# Tuning a minibinder against a PIN toxin from Adlercreutzia

The target, a PIN toxin from Adlercreutzia (possibly one domain of it): MIVLDANAAVAMAQGGEAGQALRMLVGNGEAIIAPRCFVTEMGNVAWKYIRIGGLSEEEGIELFQNALDLIDGYADDESLLLEALHEAARNNHPVYDMLYLVLARRNAATLFTFDKKLRAICEANGVNCLGAASL

The starting binder, 70 residues long: HNRYYDRLSPRGRRALESMLRMYASGRVDLNLFFRLADDNPDFAAQFRARHGMSEEELEYFVAALRAFVQ

Structure prediction before any mutation:
Amino acid sequence: MIVLDANAAVAMAQGGEAGQALRMLVGNGEAIIAPRCFVTEMGNVAWKYIRIGGLSEEEGIELFQNALDLIDGYADDESLLLEALHEAARNNHPVYDMLYLVLARRNAATLFTFDKKLRAICEANGVNCLGAASL
Amino acid sequence: HNRYYDRLSPRGRRALESMLRMYASGRVDLNLFFRLADDNPDFAAQFRARHGMSEEELEYFVAALRAFVQ
């Protein structure tokens, strides 16, 4: 089982070198899950690609849809939220990132993210976390 | 089947088949994989950890991939 954050999902959807490296680590055959907030985060990431990244609106919508298509299932943020708030206080880190950590821990899943700080927190808390390659 | 493939664990063989499917569908470039495995120790360590490979098994994995694409 795999948990995937929005920036990792967009990289995999675009197929640049960082995204291909993630595809190689992720592999095939495992379910990919995310907290529901992933959908909103993906909208914001796709908008940045339109604003800064040179994509047309049509291309940005396609990127958004392709990234959402990677996700097999969502967890309701409300079910994760109190544990995520506890972890945010404990680790001094935003609650939105802790939703991913909590979801991964509950499912014995590997979290894939480019965020090196989130990876360090995962390691300190016994959560498998990959994807921050020094490319 | 090649000699390097026969040396892989069942888990390593599943990882190889996954890589070949991604290559065949155009989702990965195997030359990029070879460069990362050879030249990026952080990637190589993460790849081994993700797929449960020793350093020796990764060597056979790389060799098996090279043999499949020749």

The site includes the target's helical stretch from Glu17 to Leu25, the loop from Val26 to Glu30, and residues near its C-terminus, such as Leu130, Ser134 and Leu135. The binder meets it with helices 2, 3 and 4 and their connecting loops.

Every structure and outcome here comes from computational prediction, with nothing measured. Each design is compared with the parent sequence, meaning the best one so far.

## 1. Asn40→Gly and Arg50→Leu

With Asn40→Gly and Arg50→Leu, the modelled interaction gets weaker. Arg50, in helix 4, lies against target Leu25, Phe112 and Leu130, hydrogen-bonds to the backbone of Leu25 and Val26, and forms a salt bridge with Glu30. Leucine keeps only the nonpolar contacts. In the preceding loop, glycine gives up Asn40's hydrogen bond to target Ser134, so either change could be responsible.

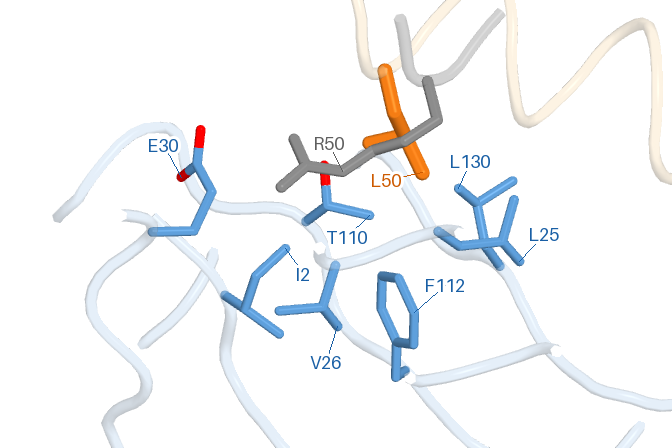
Arg50→Leu near target Leu25, Glu30 and Leu130, with the old side chain gray, the new one orange and target residues blue. Dashes in these pictures mark polar contacts in a single prediction; some don't hold up in repeat predictions, and the text doesn't count them.

## 2. Leu32→Tyr and Arg50→Met

Pairing Leu32→Tyr with Arg50→Met is predicted to diminish binding. Leu32, in helix 3, touches target Glu17, Gln20 and Met24, but tyrosine misses Met24. Methionine at 50 still reaches target Phe112 and Leu130, yet offers no charge for Glu30 and no hydrogen-bond donor.

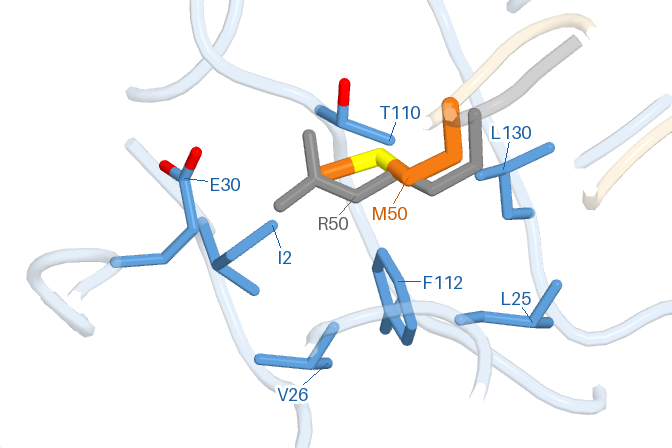
Arg50→Met beside target Glu30, Phe112 and Leu130.

## 3. Val28→Ser and Arg35→His

The design with Val28→Ser and Arg35→His underperforms badly in silico, with no reliable placement on the target. In the parent, loop residue Val28 rests against target Met24, and Arg35 in helix 3 pairs with target Glu17. Small, polar serine and mostly neutral histidine are probably poor substitutes.

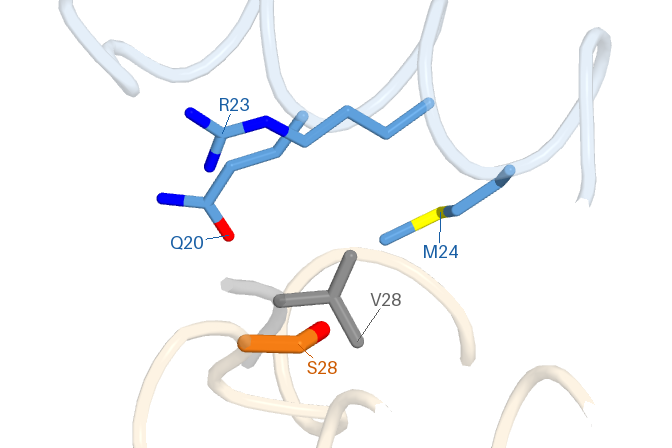
Val28→Ser, overlaid on the parent's pose, near target Gln20, Arg23 and Met24.

## 4. Val28→Trp and Asp29→His

Val28→Trp and Asp29→His are predicted to destabilize the complex severely, leaving the binding mode uncertain. Tryptophan may be too bulky for valine's place beside target Met24. Asp29 bonds to target Gln20 through its backbone, so any harm from histidine might come through the loop's shape.

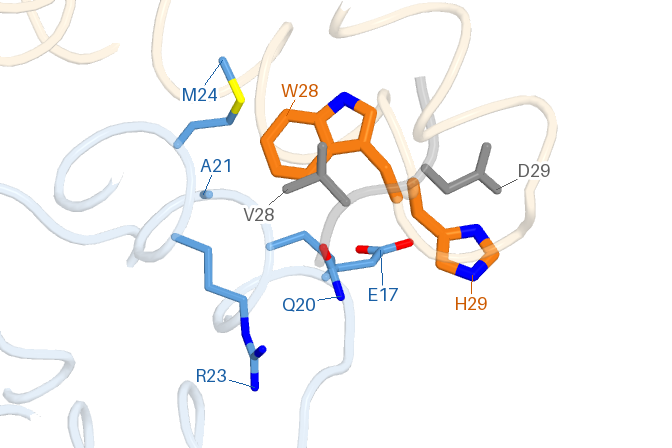
Val28→Trp and Asp29→His near target Gln20, Arg23 and Met24.

## 5. Arg27→Lys and Leu32→Met

Combining Arg27→Lys and Leu32→Met gives what is expected to be a weaker binder. Lysine keeps the loop's contact with target Arg23, though it puts like charges close together. Methionine, like tyrosine before it, loses target Met24, hinting that leucine's branched shape fits better. Binder Asn40's hydrogen bond also disappears.

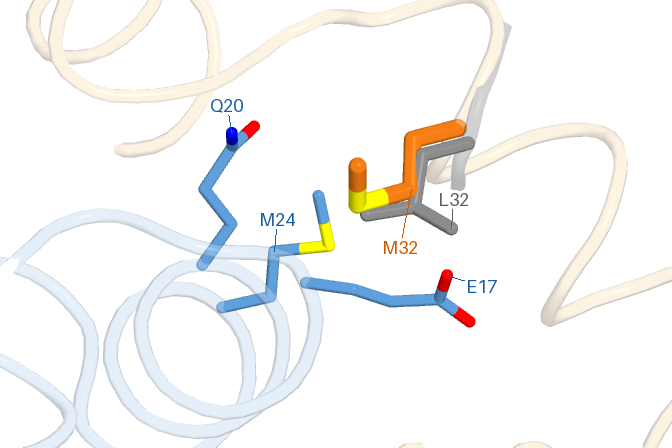
Leu32→Met with target Glu17, Gln20 and Met24.

## 6. Gln46→Leu and Arg50→Trp

After Gln46→Leu and Arg50→Trp, both in helix 4, the modelled interaction gets much weaker. Tryptophan extends to target Ile2 and Thr110 but loses the Glu30 salt bridge and the Val26 hydrogen bond. Leu46 keeps target Leu130 while dropping Leu25 and the bond to Gly131. The added nonpolar contact apparently cannot cover these losses.

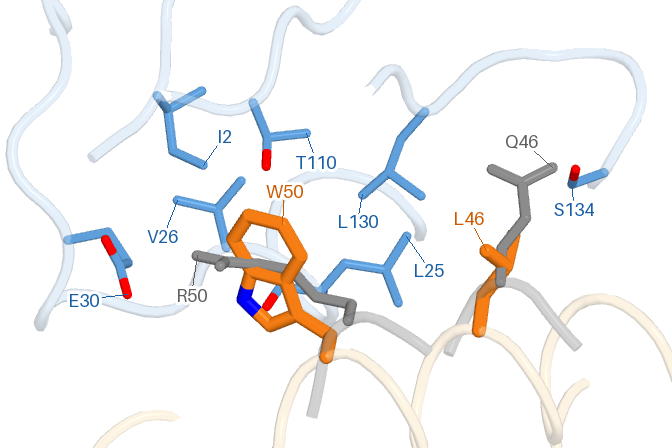
Gln46→Leu and Arg50→Trp near target Ile2, Leu25, Glu30 and Leu130.

## 7. Arg27→Phe and Asp42→Leu

Arg27→Phe with Asp42→Leu leaves predicted binding about the same, and the parent stays. Phenylalanine still lies against target Arg23 and adds a backbone hydrogen bond to it. Position 42, in helix 4, only grazes the target with either side chain. Both positions seem fairly tolerant.

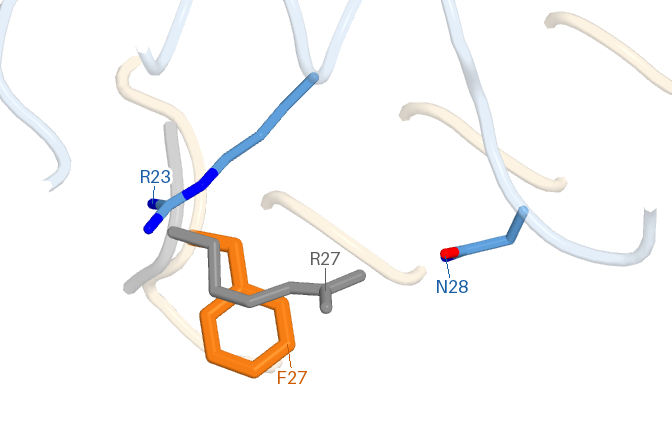
Arg27→Phe beside target Arg23 and Asn28.

## 8. Asn40→Arg and Phe43→Leu

With Asn40→Arg and Phe43→Leu, the design falls far behind in silico and has no dependable docking. The parent's Phe43, in helix 4, covers target Ala21, Met24 and Leu25, a patch that leucine may underfill. Arginine may also be too long to reproduce Asn40's bond to target Ser134.

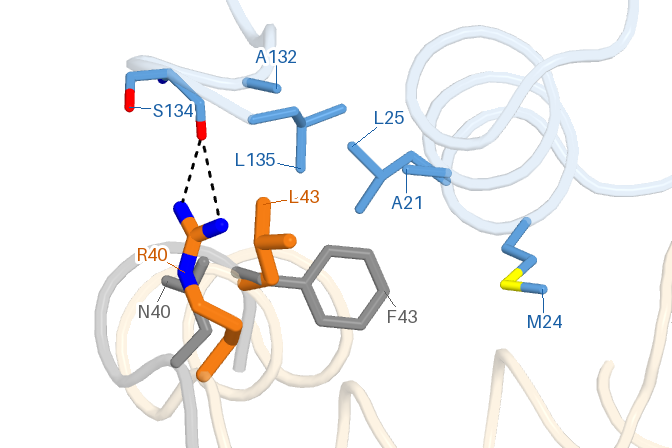
Asn40→Arg and Phe43→Leu near target Ala21, Met24, Leu25 and Ser134.

## 9. Arg27→Lys and Val69→Ala

The design with Arg27→Lys and Val69→Ala outperforms the parent in silico and replaces it. The contacts don't explain why: Lys27 touches target Arg23 as arginine did, with like charges close, and position 69, in helix 5, has no lasting target contact before or after. Since Lys27 also appears in design 5, its partner change seems to matter.

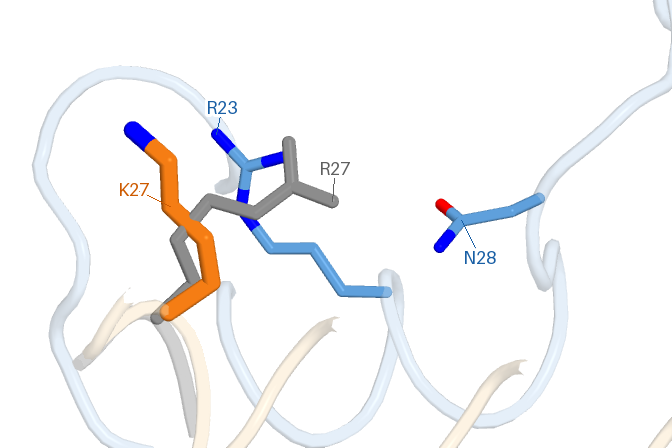
Arg27→Lys next to target Arg23 and Asn28.

## 10. Leu36→Ser and Phe43→Leu

Leu36→Ser plus Phe43→Leu is predicted to diminish binding sharply, and the binder's position becomes uncertain. Leu36, in helix 3, and Phe43 both cover target Ala21, so shrinking them probably leaves a gap. Both designs with Leu43 fare poorly, though neither isolates it.

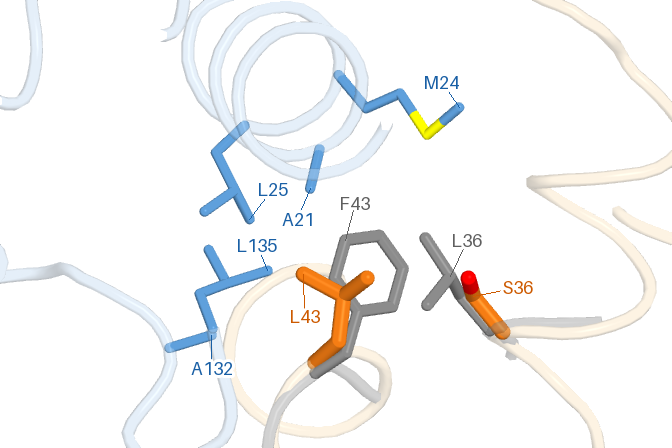
Leu36→Ser and Phe43→Leu around target Ala21, Met24 and Leu25.

## 11. Met19→Leu and Phe33→Lys

Met19→Leu and Phe33→Lys yield what is expected to be a far weaker binder, with no trustworthy bound structure. Met19 in helix 2 and Phe33 in helix 3 both press against target Met24. Leucine is a mild substitution, while lysine brings charge into a nonpolar cluster and is the likelier culprit.

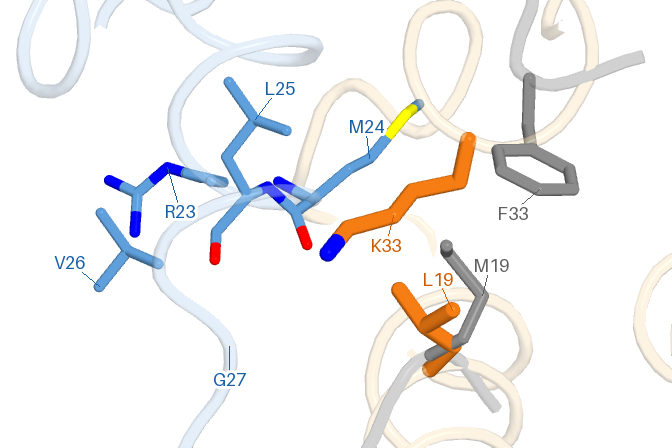
Met19→Leu and Phe33→Lys, overlaid on the parent's pose, near target Met24 and Leu25.

## 12. Arg50→Val and His51→Met

The modelled interaction weakens greatly with Arg50→Val and His51→Met. Short valine retains only target Leu130. Methionine touches target Asn28 but forfeits His51's hydrogen bond to the Met24 backbone. This end of helix 4 appears to need polar groups that can satisfy the target's exposed backbone.

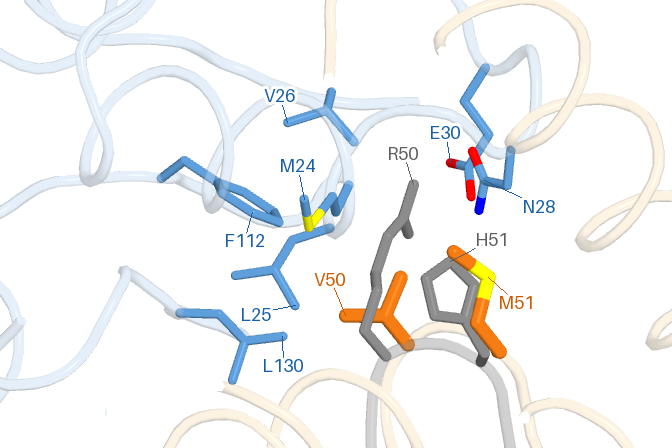
Arg50→Val and His51→Met near target Met24, Asn28, Glu30 and Leu130.

## 13. Asp29→Ile and Phe33→Met

Asp29→Ile together with Phe33→Met is predicted to destabilize the complex heavily, and no convincing arrangement emerges. Isoleucine could distort the loop that bonds to target Gln20, while flexible methionine may support target Met24 less well than a ring does.

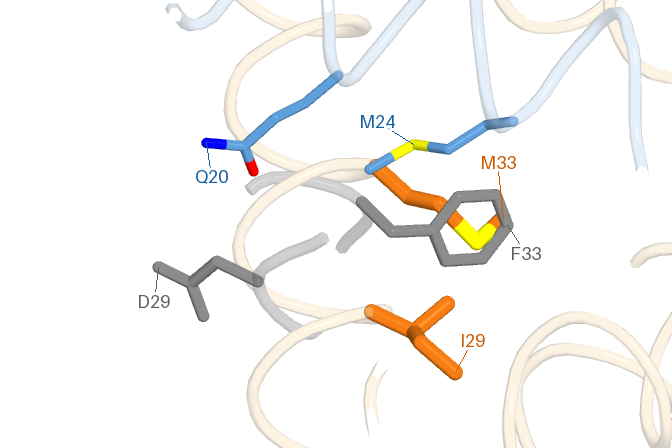
Asp29→Ile and Phe33→Met, overlaid on the parent's pose, beside target Gln20 and Met24.

## 14. Leu32→Gly and Arg50→Tyr

Carrying Leu32→Gly and Arg50→Tyr, the binder underperforms by a wide margin in silico and cannot be placed with confidence. Glycine removes the side chain that meets target Met24 and may loosen helix 3. Tyrosine cannot replace arginine's salt bridge with target Glu30.

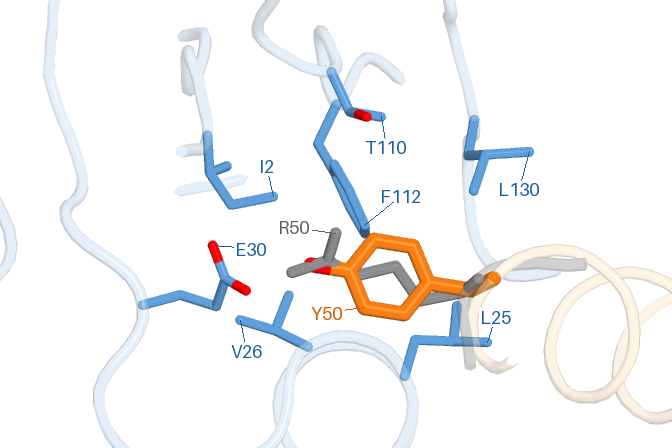
Arg50→Tyr near target Leu25, Glu30 and Leu130.

## 15. Ser18→Arg and Met22→Leu

Ser18→Arg and Met22→Leu, both in helix 2, are predicted to boost binding, and both are carried forward. Ser18 hydrogen-bonds only to target Asn28, whereas arginine lies along Val26 and Asn28 and bonds to the backbone of Arg23 and Val26. Leu22 keeps methionine's contact with target Arg23.

Binder Arg14 and Arg21 now reach target Asn28 too, and binder Val28 gains target Gln20, although Asn40, Gln46 and Arg50 each lose a hydrogen bond. Arginine's reach is a plausible cause of the gain, but Leu22 may contribute.

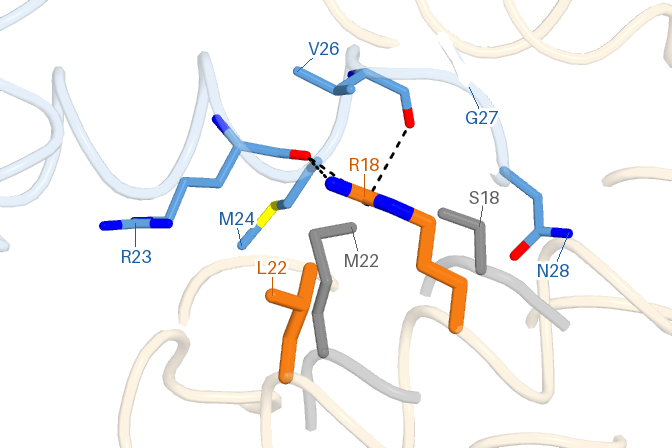
Ser18→Arg and Met22→Leu with target Arg23, Val26 and Asn28.

## 16. Leu32→Gly and Arg35→Met

With Leu32→Gly and Arg35→Met, the design is expected to be a much weaker binder, and its docking is unresolved. Helix 3 gives up both leucine's bulk and the charge that pairs with target Glu17, probably costing it much of its grip.

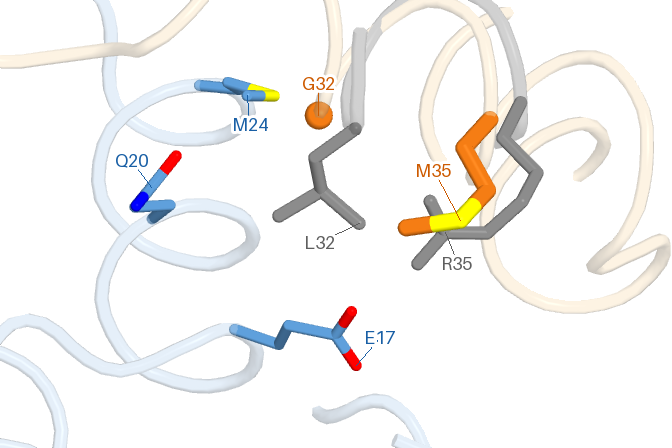
Leu32→Gly and Arg35→Met near target Glu17, Gln20 and Met24.

## 17. Asp42→Lys and Gln46→Ala

Asp42→Lys and Gln46→Ala make the modelled interaction stronger, and this design becomes the parent. Asp42 only brushes target Ser134, while the longer lysine settles against Leu135. Alanine trades glutamine's contact with target Leu130 for glancing ones, perhaps cheaply, since Gln46's hydrogen bond is already gone. Alanine also favors helices, so either change may help.

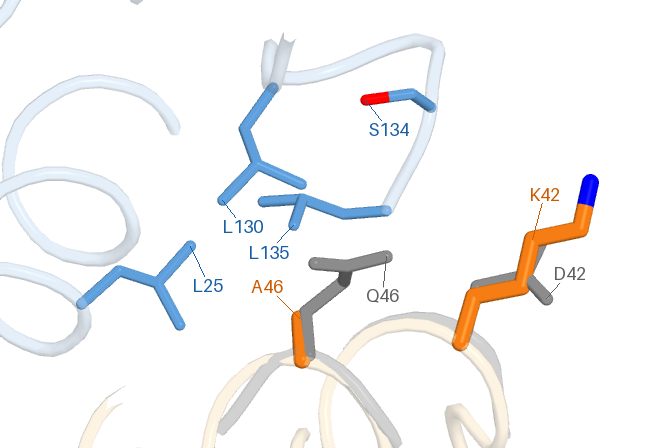
Asp42→Lys and Gln46→Ala near target Leu25, Leu130, Ser134 and Leu135.

## 18. Lys27→Trp and Phe33→Trp

Lys27→Trp and Phe33→Trp are predicted to diminish binding greatly. Trp27 keeps target Arg23 and adds a backbone hydrogen bond to it, and Trp33 still touches target Met24. Elsewhere, binder Leu22, Val28 and Phe43 lose target Arg23, Gln20 and Leu135, respectively. The larger rings may push their neighbors out of place.

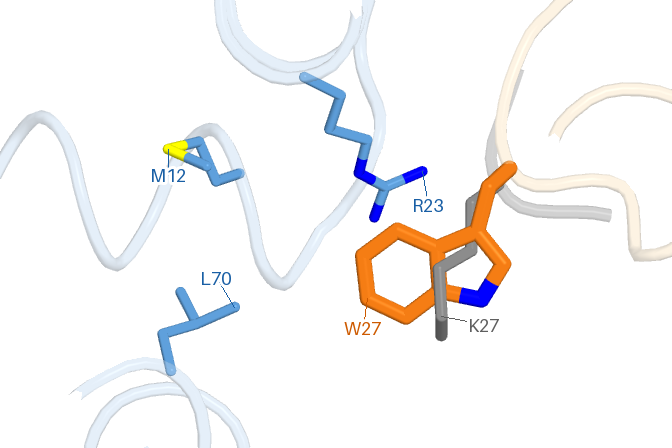
Lys27→Trp near target Met12, Arg23 and Leu70.

## What this target wants

The best design overall is design 17, which far outperforms the start in silico and has a confidently predicted interface. It carries Ser18→Arg, Met22→Leu, Arg27→Lys, Asp42→Lys, Gln46→Ala and Val69→Ala.

Its sequence: HNRYYDRLSPRGRRALERMLRLYASGKVDLNLFFRLADDNPKFAAAFRARHGMSEEELEYFVAALRAFAQ

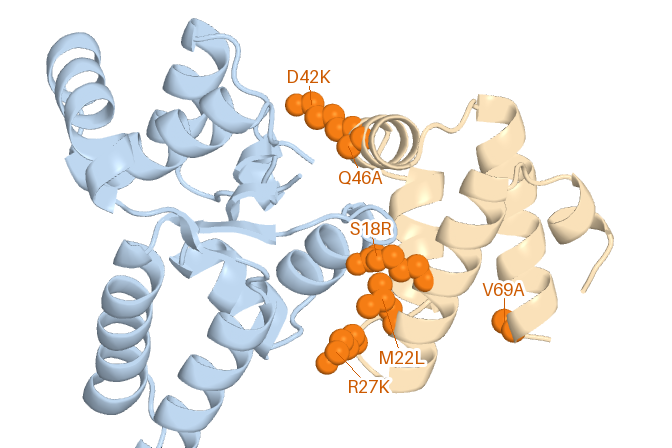
The final complex, with the target pale blue, the binder pale orange and side chains that differ from the start as orange spheres.

Because the changes come in pairs, each position's preference is an inference. The predictions favor a snug nonpolar cradle for target Ala21, Met24 and Leu25, built from binder Met19, Val28, Leu32, Phe33, Leu36, Phe43 and Phe47.

Around it, they favor polar groups with reach: binder Arg35 for target Glu17, Arg50 for Glu30 and the Leu25 backbone, His51 for the Met24 backbone, and Arg18 for the backbone of Arg23 and Val26. Binder Asp29 seems worth keeping in the loop facing target Gln20. Binder positions 27, 42 and 46 offer more freedom, with lysine at 42 reaching target Leu135.

The predictions argue against shrinking, enlarging or charging the cradle's side chains, and against swapping Arg35 or Arg50 for uncharged residues, even ones that add nonpolar contact.